# Side-chain replacements in a minibinder against an HD domain-containing protein

The target is an HD domain-containing protein from Eubacteriales.

Target sequence: MERVNKIISNELYKESQLAIDNCEKERIFCNHDFNHYLDTARIAYILSLEEGYKVDKEIIYATALLHDIGRVDEYTLGVSHDIASAEKAKIILKQCYFEDKEIEIIYEAIKNHREYKNKSSLDKEMTLSELLYRADKLSRCCYNCNAYLECKWNNEIKNNNIKY

Starting binder sequence: NNRKTATGEHLYPAQRRRRLRRLQRMYRRLAAEYRRVQREKAAAGGANEEEYEFMLEVIRYYMFFYSLAIENVEALQ

This is the structural model for those sequences.
């Protein structure tokens, strides 16, 4: 986990997360904070163990910790946070000594984790992007959310019970 | 083309011009900073290469996304 700890200490990571936190100070819905990312990482790793997916722990954690890091750029510039997060993650991962092959896997997982309808990269998406998507949704504490009734998720997809 | 994104922002002509000028000013500032860092890197003679490359990559990131934001505002005309 040494390289994952380099990510959270990285200057671009810390600056970006602070800016996201500042933009979300008055948000009543689920925040995109460090606790959310860490919950997503842990849930993704648990799912990988339960379901027998062969993905390295550092890659799972790096992907989850970075997957929304471009949110501030969507708030300020109106660009897609999936694309901004994937591009910013590349810079951070190089600084943290991830290999080019690892960086490409993480980049594609972040960029495409919300677009399962586009079937251009099924093998890669089914391995890491599926874990990220599922873990991201499972990380939401709808069963203890003050904005449950205001939330735009329909009740069928909300997490009404603890599962992870 | 990105009008349906999460921003959903609709701008009147004067607001659009002000936003466009602000984005262009920031882009020019980033471009000037990029050239300054390139000169410092060259003057450093190989010292701190990884830090300079990191700074340049970050500036390129913001230049790219500011240029995309400029294009999006121009498409609203």

All structures here are computed rather than measured, so every effect on binding is a prediction.

## 1. Arginine in place of Glu51

Glu51, in the binder's second helix, has no lasting contact with the target. With arginine there, the design comes out ahead in the prediction and becomes the parent sequence. Arg51 forms a salt bridge with target Glu11, so the gain probably comes from offering a positive charge to an acidic neighbor.

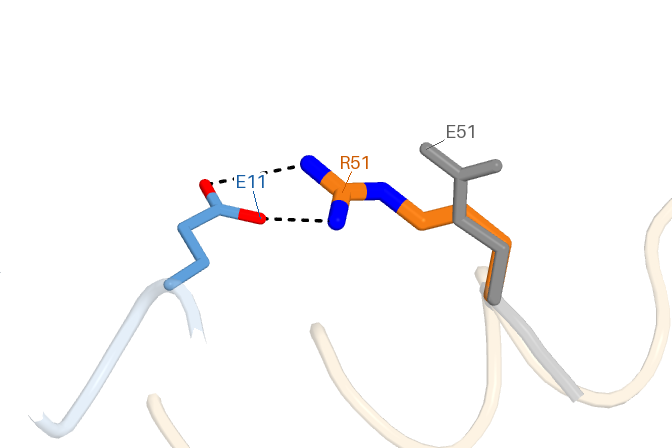
Arginine in place of Glu51 beside target Glu11, with the old side chain gray, the new one orange and the target residue blue. The close-ups each come from a single predicted structure, whose polar contacts are dashed; the text follows the consensus of the predictions, so the two can differ.

## 2. Arginine in place of Phe54

Binder Phe54 rests against target Leu12, Ile91 and Gln95. Arginine here is predicted to weaken binding, and the parent sequence stays. Arg54 reaches only Gln95, the pose shifts, and the salt bridge from binder Arg51 is lost. A flexible, charged side chain is likely a poor cover for this largely nonpolar patch.

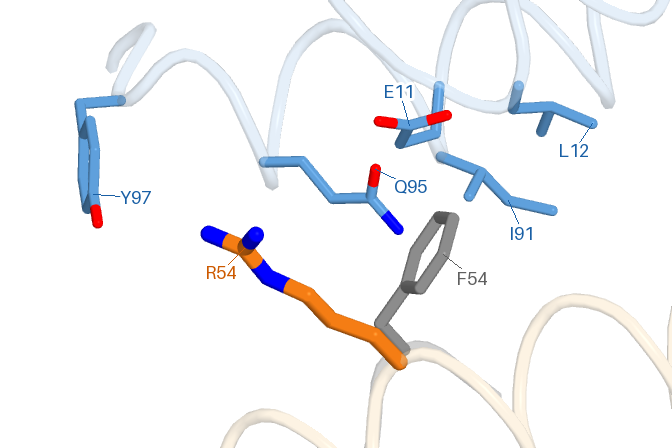
Arginine in place of Phe54, with target Glu11, Leu12, Ile91, Gln95 and Tyr97.

## 3. Tryptophan in place of Tyr61

Binder Tyr61 lies among target Asp73, Ala84, Glu87, Lys88 and Ile91, hydrogen bonding to Asp73 and the backbone of Ala84. The tryptophan design ranks far worse and is dropped. It cannot be placed reliably on the target, perhaps because the double ring is too bulky for this site.

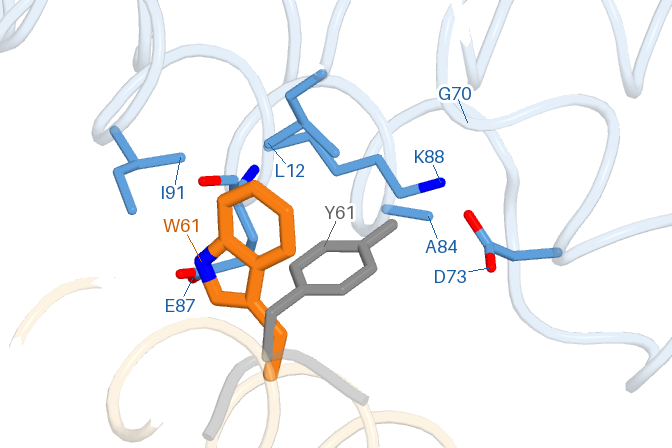
Tryptophan in place of Tyr61, with target residues including Asp73, Ala84, Glu87, Lys88 and Ile91.

## 4. Tyrosine in place of Phe54

This replacement adds a hydroxyl to the binder ring that meets target Leu12, Ile91 and Gln95. It is predicted to be harmless, but the parent sequence keeps phenylalanine. Tyr54 holds Ile91 and Gln95 while losing Leu12, which suggests that the aromatic ring matters more than that particular contact.

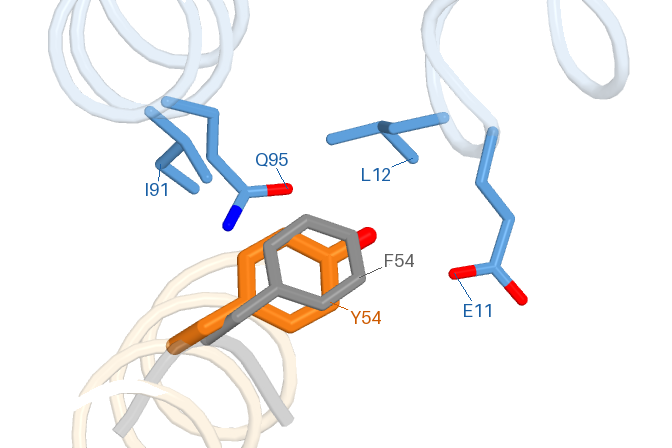
Tyrosine in place of Phe54, with target Glu11, Leu12, Ile91 and Gln95.

## 5. Valine in place of Phe54

A short, branched side chain replaces the same ring over target Leu12, Ile91 and Gln95. The design comes out far behind in the prediction and is set aside. No dependable binding arrangement emerges. Valine is nonpolar, but probably too small to span the patch.

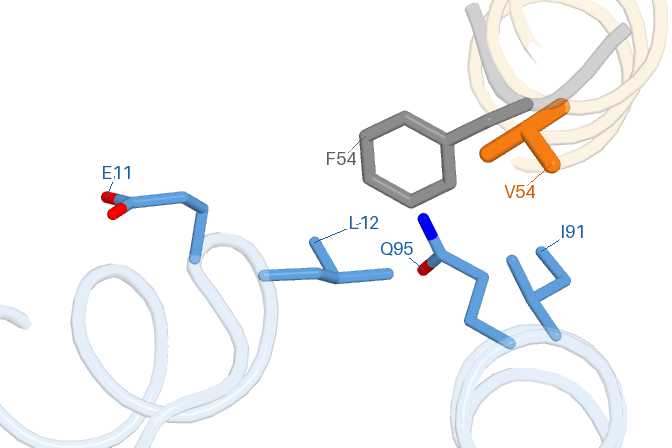
Valine in place of Phe54, with target Glu11, Leu12, Ile91 and Gln95.

## 6. Aspartate in place of Glu57, alanine in place of Arg60

Binder Glu57 touches target Ile91 and forms a salt bridge with Lys94, while binder Arg60 has no regular partner on the target. Together, the replacements are predicted to strengthen binding, and both enter the parent sequence. Asp57 keeps the same interactions with a shorter side chain, and Ala60 remains out of contact. The contacts do not explain the gain, and neither replacement can be credited alone.

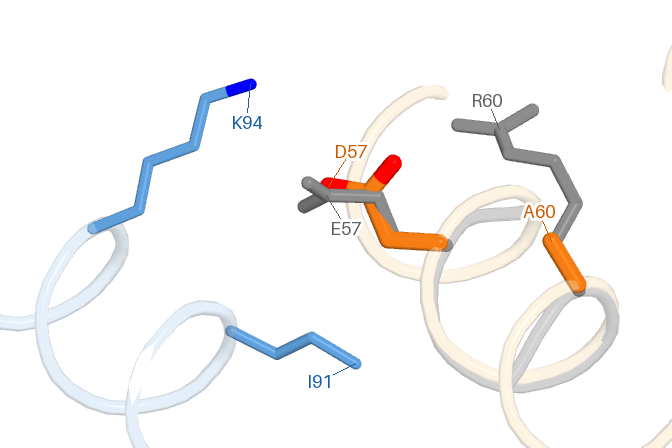
Aspartate in place of Glu57 and alanine in place of Arg60, with target Ile91 and Lys94.

## 7. Histidine in place of Val58, lysine in place of Tyr62

Binder Val58 only grazes target Leu12 and Ile91, and binder Tyr62 brushes target Asp73 and Lys88. This design ranks far worse, so neither replacement is kept. Its position on the target is uncertain. Histidine may crowd the nonpolar patch, or lysine may be repelled by Lys88, but the effects cannot be separated.

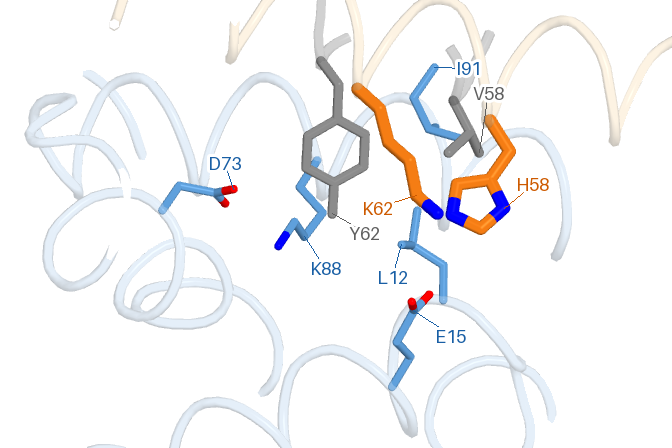
Histidine in place of Val58 and lysine in place of Tyr62, with target Leu12, Glu15, Asp73, Lys88 and Ile91.

## 8. Leucine in place of Arg3

Arg3 sits in the binder's N-terminal loop, without a persistent target contact. Leucine comes out level in the prediction, leaving the parent sequence unchanged. Leu3 does meet target Phe29, but this nonpolar contact outside the main site seems to add little.

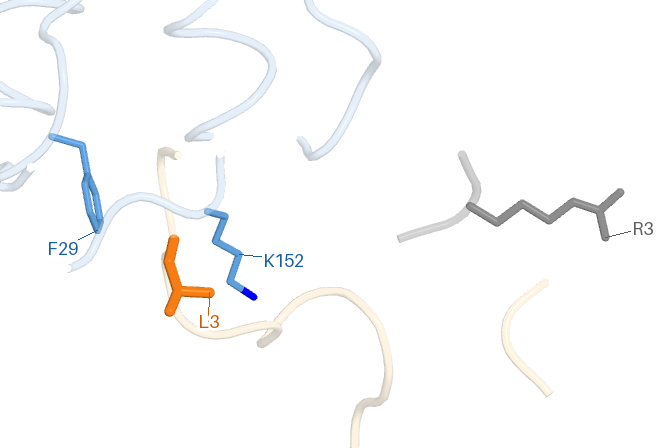
Leucine in place of Arg3, with the old binder laid onto the new pose near target Phe29 and Lys152.

## 9. Tyrosine in place of Phe65

Binder Phe65 nestles against target Val79, Ile83, Ala84 and Glu87. Adding a hydroxyl is predicted to be very harmful, and phenylalanine stays. Tyr65 retains only Val79. Elsewhere, binder Tyr61 loses its packing against Ala84 and binder Leu68 leaves Val79, although binder Val58 gains target Leu12. The likely cause is that this mostly nonpolar site cannot accommodate the polar hydroxyl, an addition that position 54 tolerates.

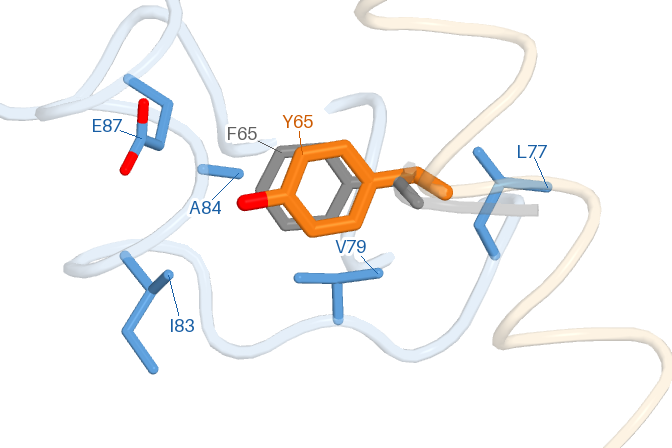
Tyrosine in place of Phe65, with target Leu77, Val79, Ile83, Ala84 and Glu87.

## 10. Proline in place of Phe65, lysine in place of Leu68

Both binder residues contact target Val79, and Phe65 also reaches Ile83, Ala84 and Glu87. The pair of replacements is predicted to weaken binding greatly and is discarded. The model gives no trustworthy placement. Proline removes the ring and may disrupt the helix, while lysine brings charge to a nonpolar contact, so either or both could be responsible.

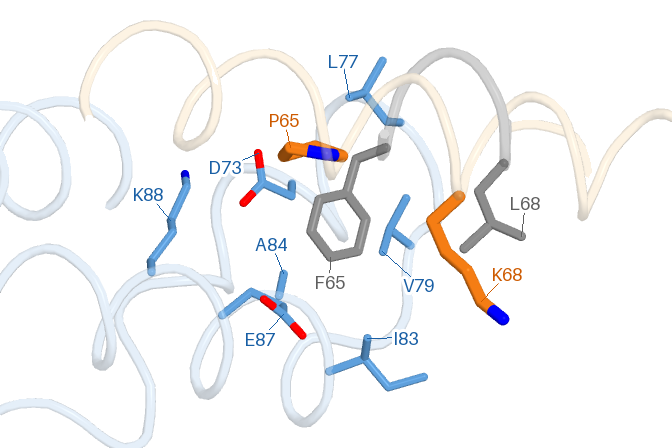
Proline in place of Phe65 and lysine in place of Leu68, with target residues including Val79, Ile83, Ala84 and Glu87.

## 11. Valine in place of Tyr61

This replacement removes the binder ring that touches target Glu87, Lys88 and Ile91 and hydrogen bonds to Asp73 and the Ala84 backbone. The design ranks better and becomes the parent sequence.

Val61 sits against Glu87 and Ile91 in a shifted pose. Binder Tyr62 now leans on target Lys88 and hydrogen bonds to it, and binder Phe64 reaches target Glu87. In exchange, binder Phe65 loses target Ile83, and binder Ala69 loses target Leu77. A smaller side chain plausibly lets the helix resettle and engage its neighbors, which also fits the result with bulky tryptophan.

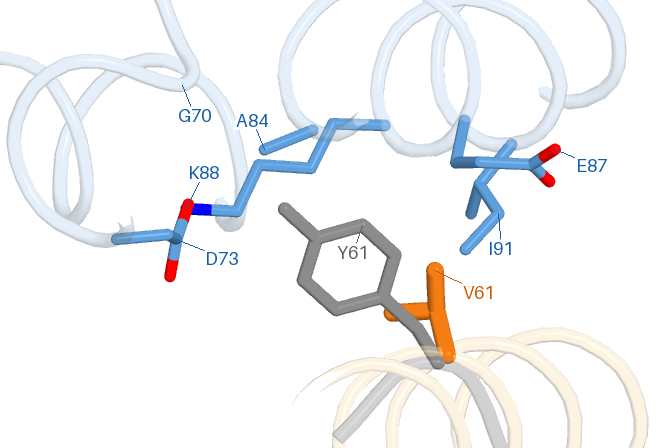
Valine in place of Tyr61, with target residues including Asp73, Ala84, Glu87, Lys88 and Ile91.

## 12. Valine in place of Arg19

Arg19, in the binder's first helix, makes only glancing contact with target Thr76 and Leu77. With valine, the design ranks about the same and is not carried forward. Val19 has no consistent target contact, while binder Ala69 regains Leu77. These small changes at the rim appear to matter little.

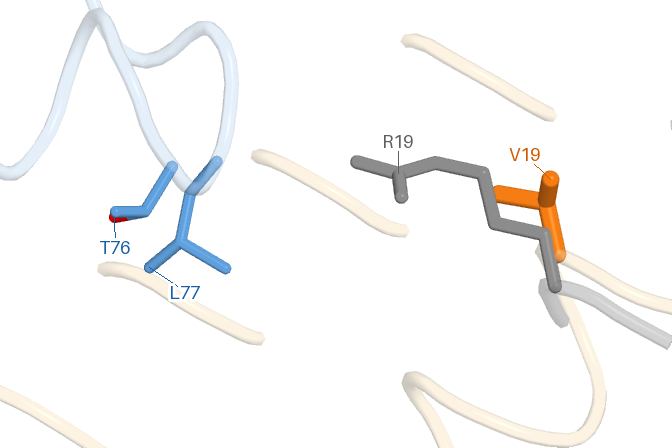
Valine in place of Arg19, with target Thr76 and Leu77.

## 13. Tyrosine in place of Lys4

Lys4, in the binder's N-terminal loop, has no stable hold on the target. Tyrosine is predicted to be harmless, and the parent sequence stays as it is. Tyr4 finds no partner either, which probably explains the lack of effect.

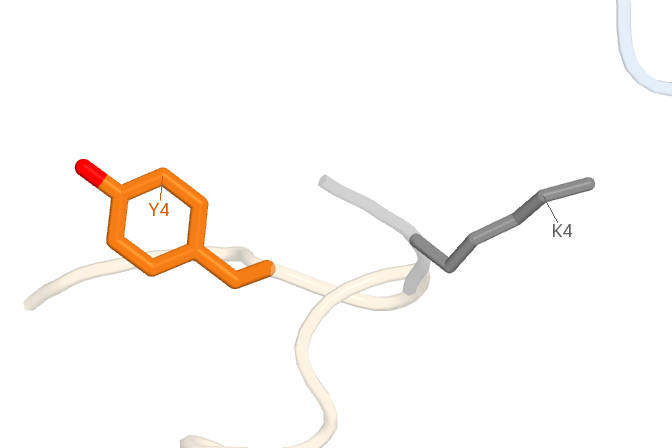
Tyrosine in place of Lys4, with the old binder laid onto the new pose and no target residue close enough to draw.

## 14. Tryptophan in place of Asn1

The binder's first residue makes no sustained target contact. Tryptophan leaves predicted binding essentially unchanged and is not retained. Trp1 also stays unengaged, so its large surface presumably contributes nothing to the interface.

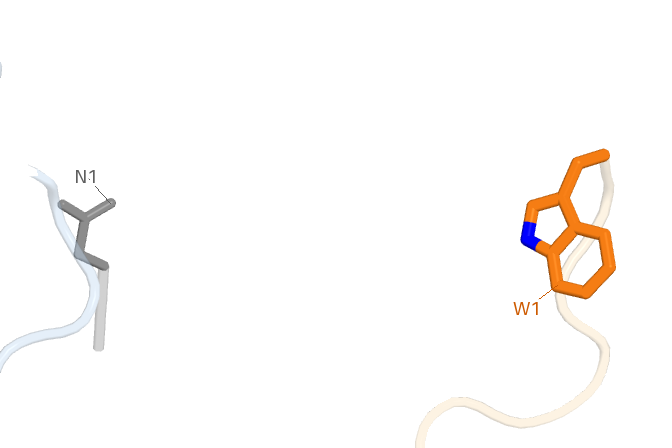
Tryptophan in place of Asn1, with the old binder laid onto the new pose and no target residue near enough to show.

## 15. Tyrosine in place of Asn2, arginine in place of Val61

Binder Asn2 is a loop residue without a regular target partner, whereas binder Val61 meets target Glu87 and Ile91. The design comes out far behind in the prediction and is dropped. No reliable bound structure results. Arginine is the likelier cause, since a long, charged side chain could crowd a site that also disfavors tryptophan, even with acidic Glu87 nearby. Neither replacement is tested alone, however.

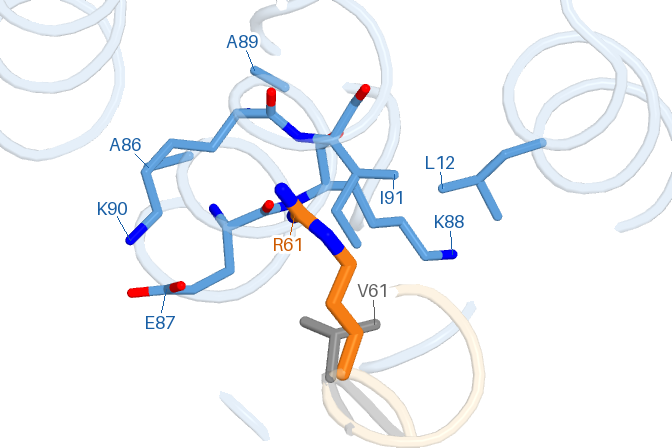
Arginine in place of Val61, with the variant laid onto the earlier design's pose among target residues including Glu87, Lys88, Lys90 and Ile91.

## 16. Threonine in place of Asn1, leucine in place of Phe54

Binder Asn1 has no lasting contact, and binder Phe54 now touches target Glu11, Leu12, Ile91 and Gln95. The replacements are predicted to weaken binding, and neither is kept. Thr1 remains unengaged, Leu54 retains only Gln95, and binder Arg51 loses its salt bridge. Binder Val58 and Ala69 pick up target Ile91 and Leu77, respectively, apparently without compensating. Loss of the ring would fit the other results at position 54, though this design does not isolate it.

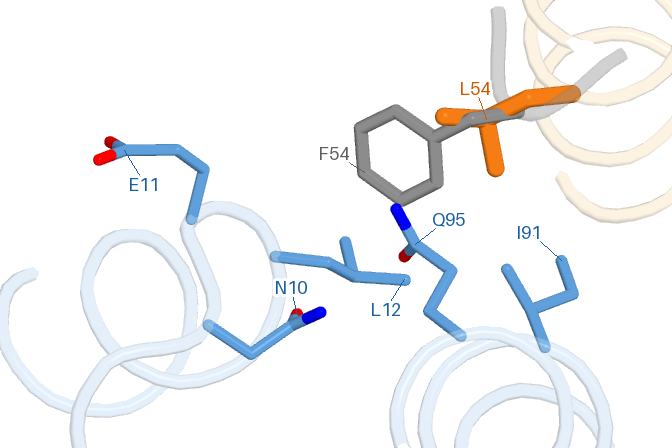
Leucine in place of Phe54, with target Asn10, Glu11, Leu12, Ile91 and Gln95.

## The final sequence and what the predictions favor

Design 11 is the best overall and ranks far better than the start. It carries arginine in place of Glu51, aspartate in place of Glu57, alanine in place of Arg60 and valine in place of Tyr61.

Final binder sequence: NNRKTATGEHLYPAQRRRRLRRLQRMYRRLAAEYRRVQREKAAAGGANEERYEFMLDVIAVYMFFYSLAIENVEALQ

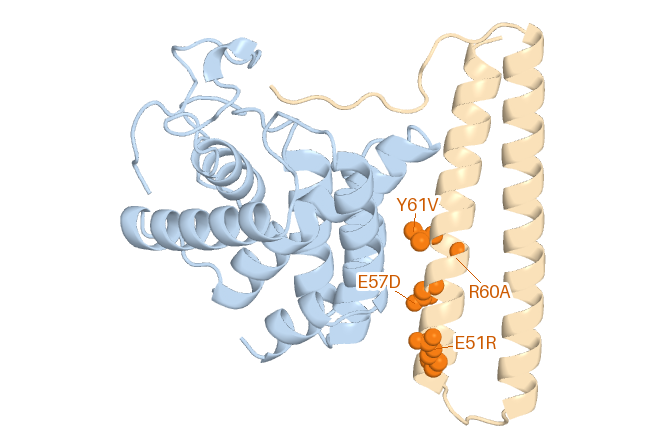
The whole final complex, with the target pale blue, the binder pale orange and the side chains that differ from the start as orange spheres.

The predictions favor an interface carried by the binder's second helix, with aromatic anchors at positions 54 and 65. Phe54 covers the target patch around Leu12, Ile91 and Gln95, and tyrosine serves about as well. Position 65, facing target Asp73, Val79, Ala84, Glu87 and Lys88, strongly favors phenylalanine over tyrosine. Between them, position 61 does best with compact valine, in a pose where binder Tyr62 and Phe64 reach target Lys88 and Glu87.

At one end of this core, the favored design matches charges, pairing binder Arg51 with target Glu11 and an acidic residue at position 57 with target Lys94. At the other, binder Tyr66 and Leu68 cover the target's nonpolar Leu77 and Val79.

The predictions argue against nonaromatic residues at position 54, very bulky or long side chains at 61, and a hydroxyl on the ring at 65. They also disfavor histidine at 58 combined with lysine at 62, and proline at 65 combined with lysine at 68. The single replacements tried in the N-terminal loop and at position 19 make little difference to predicted binding.